The target is a DUF177 domain-containing protein from Tissierellia bacterium.

Target sequence: MKKLISALQFQNSVEFDENYLLDLGGEGEDKAHIWGRLSREGQEYVLDYEGDALLSSTCDRCLEACQCSIHVDYCEQLDEETMEMGLEEIARQEFILQRPLQILCSQDCKGLCIHCGANLNKGACNCEAPVDPRLEKLLTLIKD

Starting nanobody (VHH), numbered sequentially along the chain: EVQLVESGGGLVQAGGSLRLSCVASGIDFNLIYMAWYRQPPGNERDWVATIVDDRESYADSVKGRFTVSRDNAKNTLYLQMNSLEPEDTATYYCWDLEYDIWGQGTLVTVSS

Folding the sequences together gives this model.
Amino acid sequence: MKKLISALQFQNSVEFDENYLLDLGGEGEDKAHIWGRLSREGQEYVLDYEGDALLSSTCDRCLEACQCSIHVDYCEQLDEETMEMGLEEIARQEFILQRPLQILCSQDCKGLCIHCGANLNKGACNCEAPVDPRLEKLLTLIKD
Amino acid sequence: EVQLVESGGGLVQAGGSLRLSCVASGIDFNLIYMAWYRQPPGNERDWVATIVDDRESYADSVKGRFTVSRDNAKNTLYLQMNSLEPEDTATYYCWDLEYDIWGQGTLVTVSS
Repeated sequence: MKKLISALQFQNSVEFDENYLLDLGGEGEDKAHIWGRLSREGQEYVLDYEGDALLSSTCDRCLEACQCSIHVDYCEQLDEETMEMGLEEIARQEFILQRPLQILCSQDCKGLCIHCGANLNKGACNCEAPVDPRLEKLLTLIKD
Repeated sequence: EVQLVESGGGLVQAGGSLRLSCVASGIDFNLIYMAWYRQPPGNERDWVATIVDDRESYADSVKGRFTVSRDNAKNTLYLQMNSLEPEDTATYYCWDLEYDIWGQGTLVTVSS
């Protein structure tokens, strides 16, 4: 933030393009990219940026590791407290705010079988428990 | 091993067009977050365009002239570059955020 504010002494707006590793509440730090501008409009500073991050997490239905993209679009007049936070922290807070309530590996995630816990995205589960060949043989004997 | 290979660069006159391709290999698929960057001769690498899912974003210097797209069936990222200017001369790189990998680059030269 300080470098951007210093550059505004010589021009009305300053563009930026920054990559960060951010703690977005997932499994460690996640990569994020923001791009935009900081402008001086009279006595006010206006921060206007977009960003994308790829959050590493766990699917809420099937519990497999997955990734979730988060997009932010931010345009605010900054107050003194927010300017002191700095661009990285402003971005981190906005990405957290835009984090989806439910994280899924895909919109079509089938989840886990409630009976056996098998991941239904990886194929059919054993809800109709597979008949052991020895048990199948026994079942044919019981028919008589 | 994930690899990215760019192609489609070359020499073109100002006002011309080129389409760059970036083929991803060595993955089971769904590169969610990919981008194009460029490095002009003697300068740092600059962001050009990003595609995340179906959302496209562009640097101001290329908006309206360049279009990023992808074909997930072919694992290919594209950059359509129209109305090329000499200032677009650079080596163009494909990048994937998930694996943090770069292609080897393809040179685009725009002559006056």

None of these binders has been made or tested, so all structures and effects on binding are predictions.

The first candidate carries D53Y in CDR2 and comes out far behind the starting design in the prediction. The binder's Asp53 forms a hydrogen bond with the target's Ser69, whereas the tyrosine version cannot be placed on the target with confidence. A large, rigid ring may be a poor fit here. The starting design remains the baseline, the best design so far and the one that receives the next mutation.

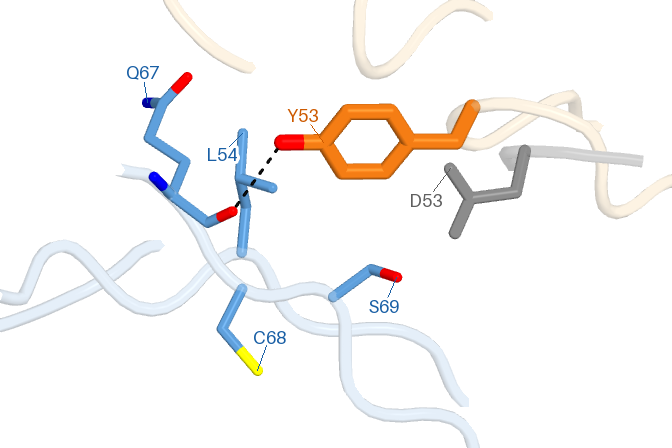
D53Y is shown near the target's Leu54, Gln67, Cys68 and Ser69, with the old side chain in gray, the new one in orange and target residues in blue. Dashes in these pictures mark polar contacts in a single prediction; the text counts only contacts that most of the models share.

R55H, also in CDR2, comes out behind in the prediction. The binder's Arg55 lies against the target's His71 and makes a hydrogen bond to it. Histidine is shorter and mostly uncharged, and may be unable to replace that interaction in this design, though no reliable pose is available to check. The mutation is set aside.

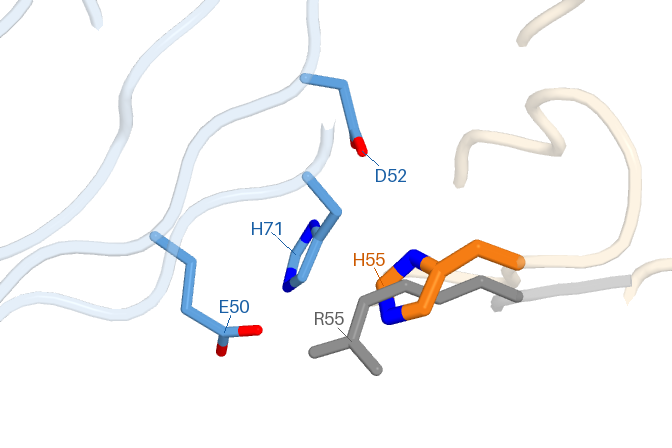
R55H is shown with the target's Glu50, Asp52 and His71.

With D53I, the candidate comes out far ahead in the prediction. The aspartate's hydrogen bond to the target's Ser69 gives way to isoleucine packing against Leu54, Cys68 and Ser69. A compact, branched hydrocarbon probably suits this partly nonpolar strand surface, which it can cover without the cost of stripping water from a charge.

The surrounding contacts shift too. The binder's Ile32 reaches the target's Gln67, and the binder's Tyr33 gains contact with Lys31 while trading its packing on Asp52 for a hydrogen bond to that residue's backbone. In CDR3, Leu97 and Glu98 stop packing against the target's Lys31 and Gln67, respectively. D53I enters the baseline.

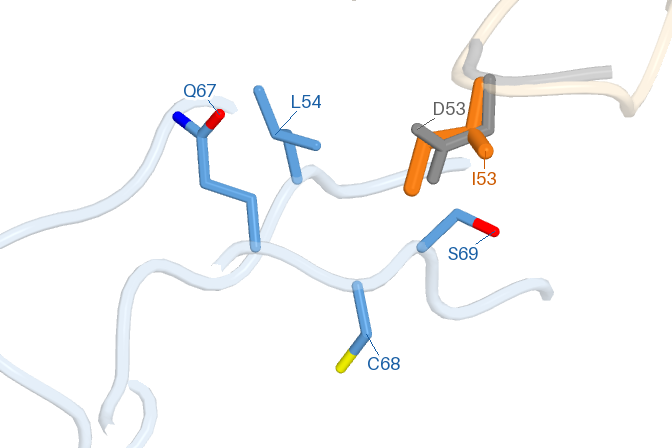
D53I is shown beside the target's Leu54, Cys68 and Ser69, with the old binder superimposed on the new pose.

Next door in CDR2, V52Y puts the candidate far behind the baseline in the prediction. The binder's Val52 nestles against the target's Asp52, Leu54 and Ser69, while tyrosine yields no dependable complex. The space among these residues is probably too confined for an aromatic ring, and valine is kept.

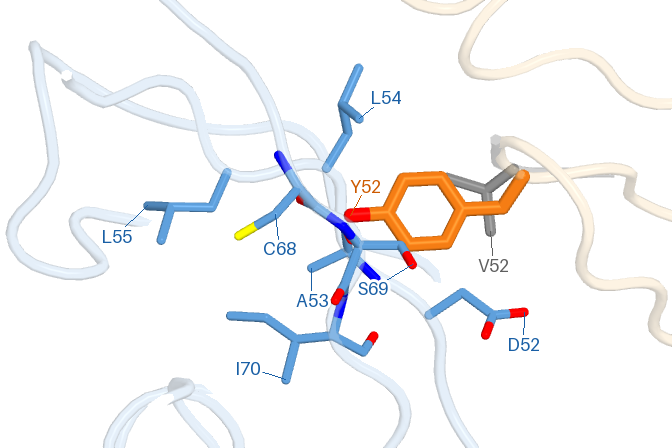
V52Y is overlaid on the earlier design's pose, near the target's Asp52, Leu54 and Ser69.

The CDR3 mutation E98Y comes out about level with the baseline in the prediction. The binder's Glu98 makes a hydrogen bond to the target's Gln67, and tyrosine rests on Leu54 instead. Either the polar and nonpolar contacts are of similar value, or this position contributes little. The baseline keeps Glu98.

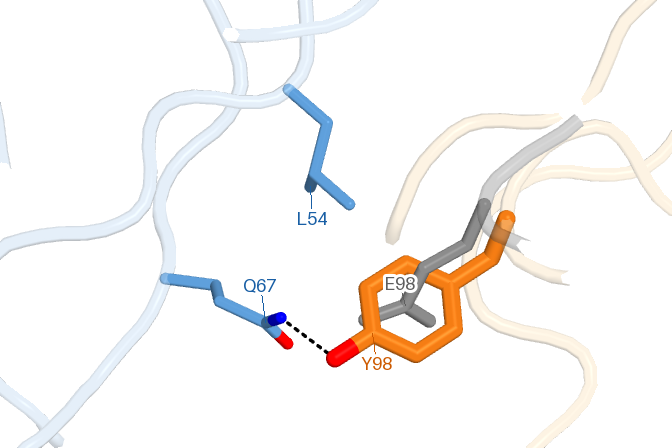
E98Y is shown with the target's Leu54 and Gln67.

In CDR1, Y33G comes out far behind in the prediction. The binder's Tyr33 lies against the target's Lys31 and Leu54 and forms a hydrogen bond with the backbone of Asp52. Glycine has no side chain to do either job and also makes the backbone more flexible, which may be why the model finds no convincing placement. Tyr33 stays.

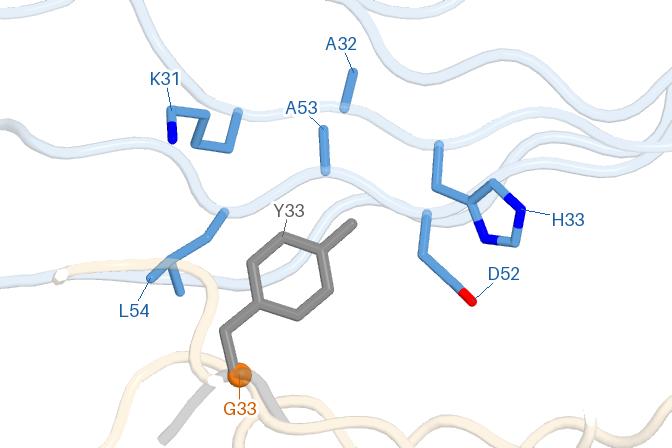
Y33G is superimposed on the earlier design's pose, beside the target's Lys31, Asp52 and Leu54.

For R55M, the prediction is roughly a tie. In the current baseline, the binder's Arg55 forms a salt bridge with the target's Asp52, as well as packing on and hydrogen bonding to His71. Methionine touches both residues without the polar bonds, while the binder's framework Tyr37 gains packing on the target's Asp17 and a hydrogen bond to His33. The positive charge appears dispensable in this setting, although the new contacts may be compensating for its loss. The mutation is not adopted.

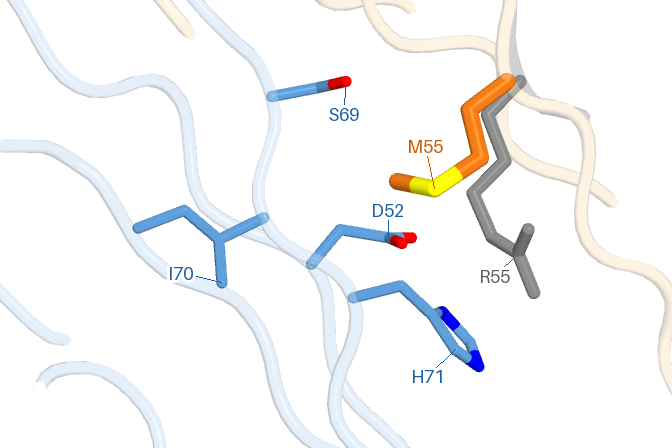
R55M is shown near the target's Asp52, Ser69 and His71.

The candidate with Y33R lands far behind in the prediction. Tyrosine's contacts with the target's Lys31, Leu54 and Asp52 backbone are at stake again, and the arginine version has no trustworthy pose. Arginine is large and can donate hydrogen bonds, but it lacks a broad aromatic face and would bring a positive charge close to the target's Lys31. Either could account for the result, and the baseline is unchanged.

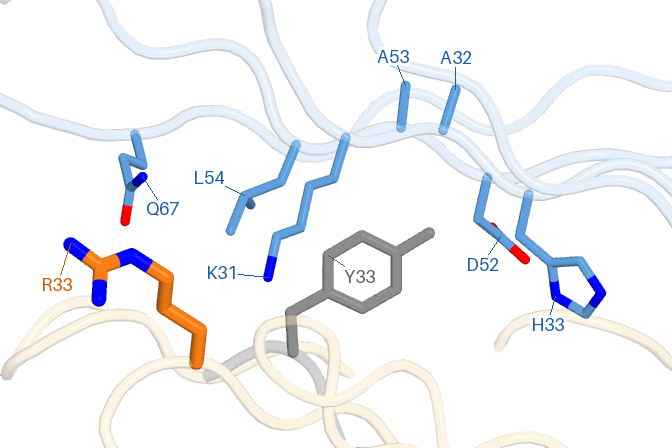
Y33R is shown among the target's Lys31, His33, Asp52 and Leu54.

V52F also comes out far behind in the prediction. Where the binder's valine fits against the target's Asp52, Leu54 and Ser69, phenylalanine leaves the binding arrangement unresolved. Since it is tyrosine without the hydroxyl, the trouble with both probably lies in the bulk of the ring. Val52 is retained.

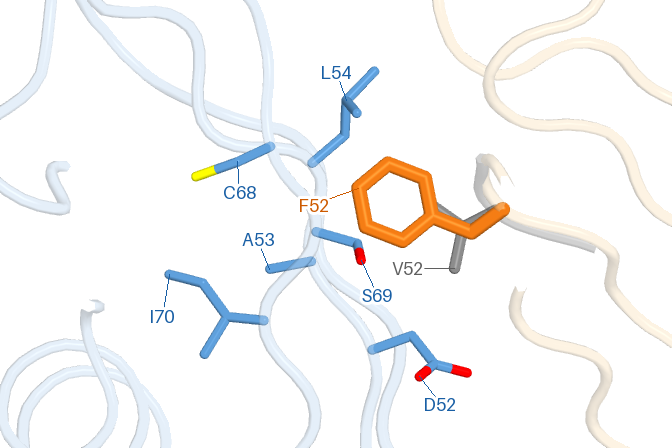
V52F is laid over the earlier design's pose, with the target's Asp52, Leu54 and Ser69.

R55H returns, now on the baseline containing Ile53, and comes out ahead in the prediction. Histidine keeps the packing against the target's His71 but gives up arginine's hydrogen bond to it and the salt bridge to Asp52. In the binder's framework, salt bridges appear between Asp60 and the target's Arg37, and between Lys63 and the target's Glu50. The benefit may come from these, from the neighboring histidine rings, or from both.

The same mutation falls behind when the binder has Asp53, so its effect depends on the residue at 53. One interpretation is that Ile53 anchors CDR2 well enough to make arginine's polar bonds unnecessary. R55H joins D53I in the baseline.

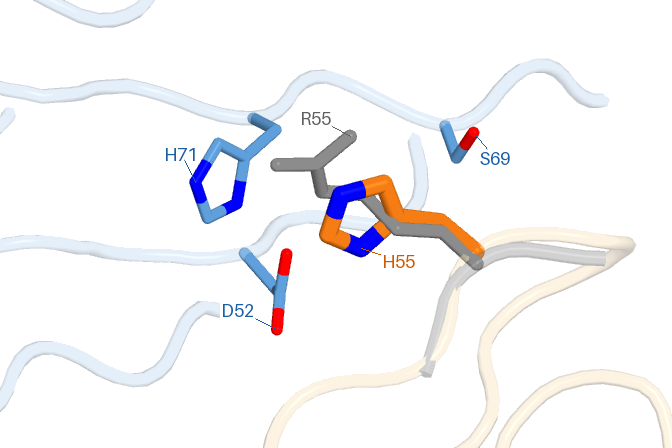
R55H is shown with the target's Asp52, Ser69 and His71.

The prediction places V52S far behind this baseline. Serine is small and polar, with little hydrocarbon to replace valine's packing against the target's Asp52, Leu54 and Ser69, and the candidate has no well-defined pose. Avoiding bulk is apparently not enough at this position, so valine stays.

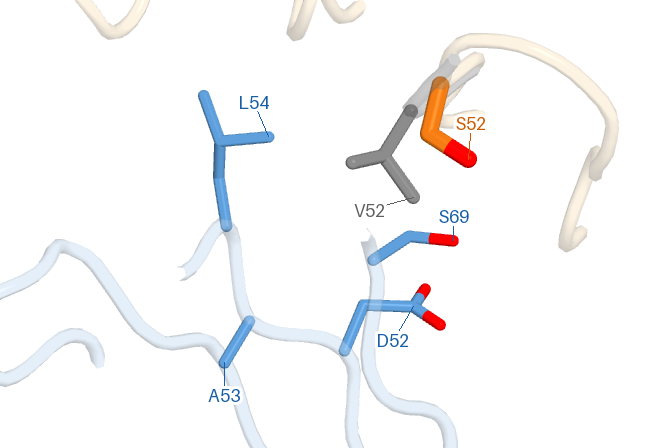
V52S is overlaid on the earlier design's pose, beside the target's Asp52, Leu54 and Ser69.

L97M, in CDR3, comes out ahead in the prediction. Both leucine and methionine make a hydrogen bond to the target's Lys31 through the binder's backbone, and no contacts change elsewhere, so the contacts do not explain the gain. The mutation is carried forward with D53I and R55H.

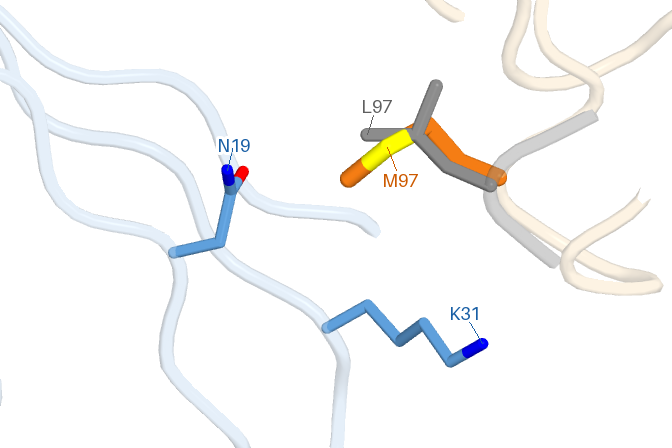
L97M is shown near the target's Asn19 and Lys31.

With V52Q, the candidate falls far behind in the prediction. Glutamine puts a longer, flexible chain with a polar amide where the binder's valine meets the target's Asp52, Leu54 and Ser69, and no credible pose emerges. Both its shape and its need for hydrogen-bond partners may be at odds with a snug packing site. It is dropped.

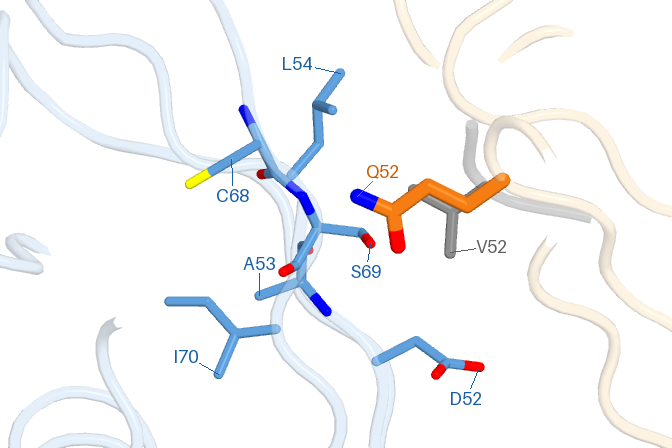
V52Q is superimposed on the earlier design's pose, near the target's Asp52, Leu54 and Ser69.

Farther along CDR2, S57Y comes out far behind in the prediction. The binder's Ser57 sits against the target's Trp35 and makes a hydrogen bond to Asp52, but with tyrosine the model cannot settle on a complex. Although tyrosine also has a hydroxyl, it holds that group much farther from the backbone, and its ring could crowd Trp35. The baseline keeps serine.

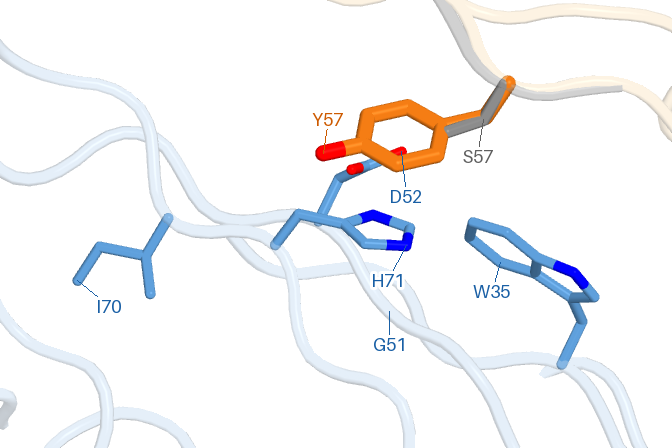
S57Y is laid over the earlier design's pose, with the target's Trp35, Asp52 and His71.

V52A leaves the candidate far behind in the prediction. Alanine is nonpolar but lacks the branches with which the binder's valine reaches the target's Asp52, Leu54 and Ser69, and its pose is uncertain. Taken with the larger replacements, this suggests that the space needs to be filled but not overfilled. Val52 remains.

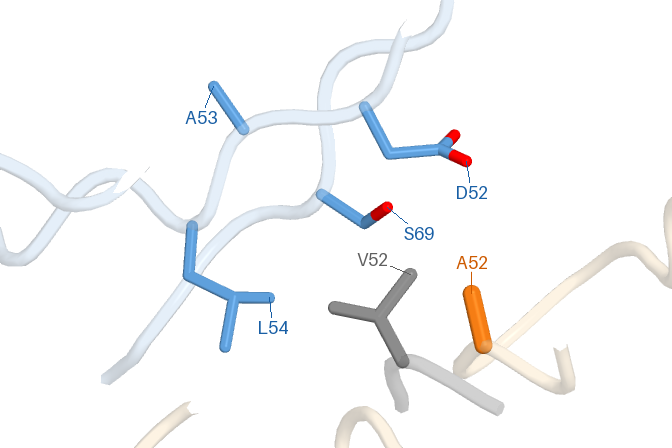
V52A is shown with the target's Asp52, Ala53, Leu54 and Ser69.

The I53N candidate comes out far behind in the prediction. The binder's Ile53 covers the target's Leu54, Cys68 and Ser69, whereas asparagine gives no reliable placement. Asparagine resembles the original aspartate without its charge, so isoleucine's advantage probably goes beyond being neutral. With tyrosine also faring poorly, the pattern points to a need for compact nonpolar packing, and Ile53 is kept.

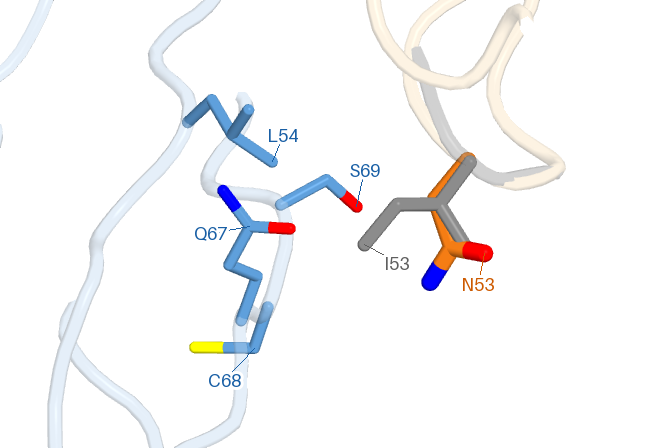
I53N is overlaid on the earlier design's pose, beside the target's Leu54, Cys68 and Ser69.

Y33W comes out neither clearly ahead nor behind in the prediction. Tryptophan keeps contact with the target's Lys31 and Leu54 and spreads over Ala32, His33, Asp52 and Ala53, but loses tyrosine's hydrogen bond to the Asp52 backbone. Elsewhere, the binder's Trp95 leaves the target's Asn19, Met97 loses its backbone hydrogen bond to Lys31, and the binder's Asp60 comes near the like-charged Glu50 of the target. These costs may cancel the wider coverage. Set against glycine and arginine, the result suggests that an aromatic face is what matters here. Tyrosine stays in the baseline.

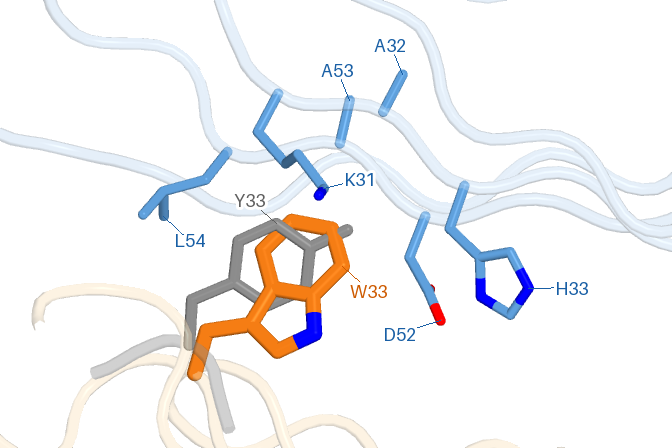
Y33W is shown with the target's Lys31, Ala32, His33, Asp52, Ala53 and Leu54.

For V52M, the prediction puts the candidate far behind. Methionine still touches the target's Asp52 and Ser69 but loses valine's contact with Leu54. The binder's Ile53 also comes off Leu54, its Ile32 off Gln67 and its Tyr33 off Lys31, while its Asp60 approaches another negative charge, the target's Glu15. The longer, unbranched chain seems to disturb the seating of both CDR1 and CDR2, which may help explain why this position is so sensitive. The mutation is not kept.

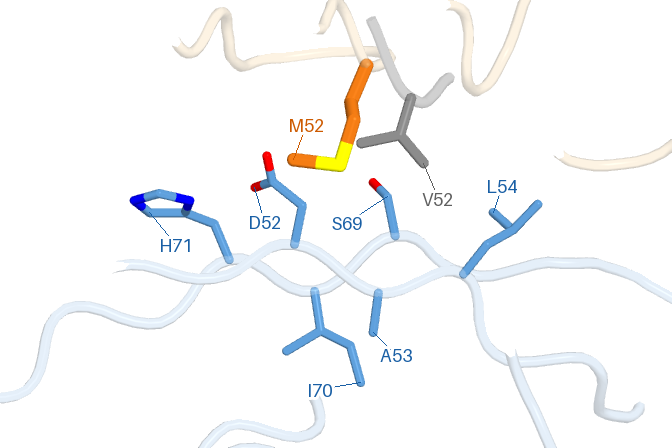
V52M is shown near the target's Asp52, Leu54, Ser69 and His71.

The best design overall is D53I+R55H+L97M, which comes out far ahead of the starting nanobody in the prediction and has a confidently modelled interface.

Final sequence: EVQLVESGGGLVQAGGSLRLSCVASGIDFNLIYMAWYRQPPGNERDWVATIVIDHESYADSVKGRFTVSRDNAKNTLYLQMNSLEPEDTATYYCWDMEYDIWGQGTLVTVSS

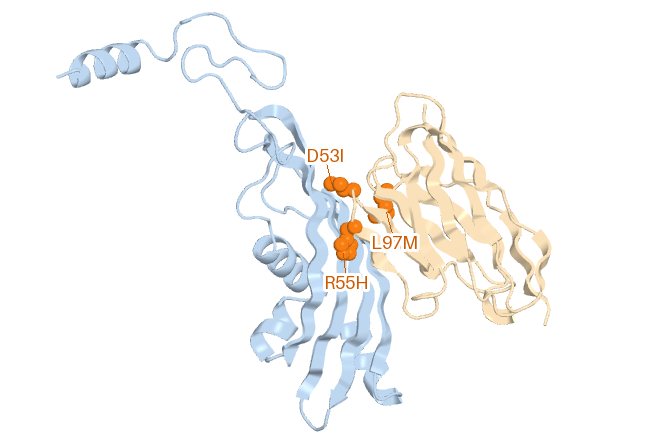
The whole final complex is shown with the target in pale blue, the binder in pale orange and the side chains of D53I+R55H+L97M as orange spheres.

Against this target, the predictions favor close packing on the strand surface around Leu54, which the binder's Ile32, Tyr33, Val52 and Ile53 all touch. Binder position 53 does best with a branched, nonpolar side chain that also covers the target's Cys68 and Ser69, and isoleucine there gives the largest predicted gain. Position 52 favors valine over every replacement tried, whether larger, smaller or more polar. Position 33 favors an aromatic ring against the target's Lys31 and Leu54, with tyrosine and tryptophan about equal.

Around that center, the predictions favor a small residue at binder position 57, where serine fits against the target's Trp35 and bonds to Asp52. Position 55 stays in contact with the target's His71 as arginine, methionine or histidine, and histidine is preferred once Ile53 is present. Methionine is favored over leucine at 97 for reasons the contacts leave open, while 98 accepts glutamate or tyrosine. The final model also has the binder's Trp47 on the target's His33 and Trp35, its Trp95 on Asn19, and its Lys63 paired with Glu50, though none of these binder positions is probed by mutation.

The changes to avoid, as far as the predictions go, are replacing the binder's Val52, putting aspartate, asparagine or tyrosine at 53, exchanging the ring at 33 for glycine or arginine, and adding a bulky ring at 57. The predictions favor a binder that fits closely around the target's Leu54 and extends its contacts only where that fit is preserved.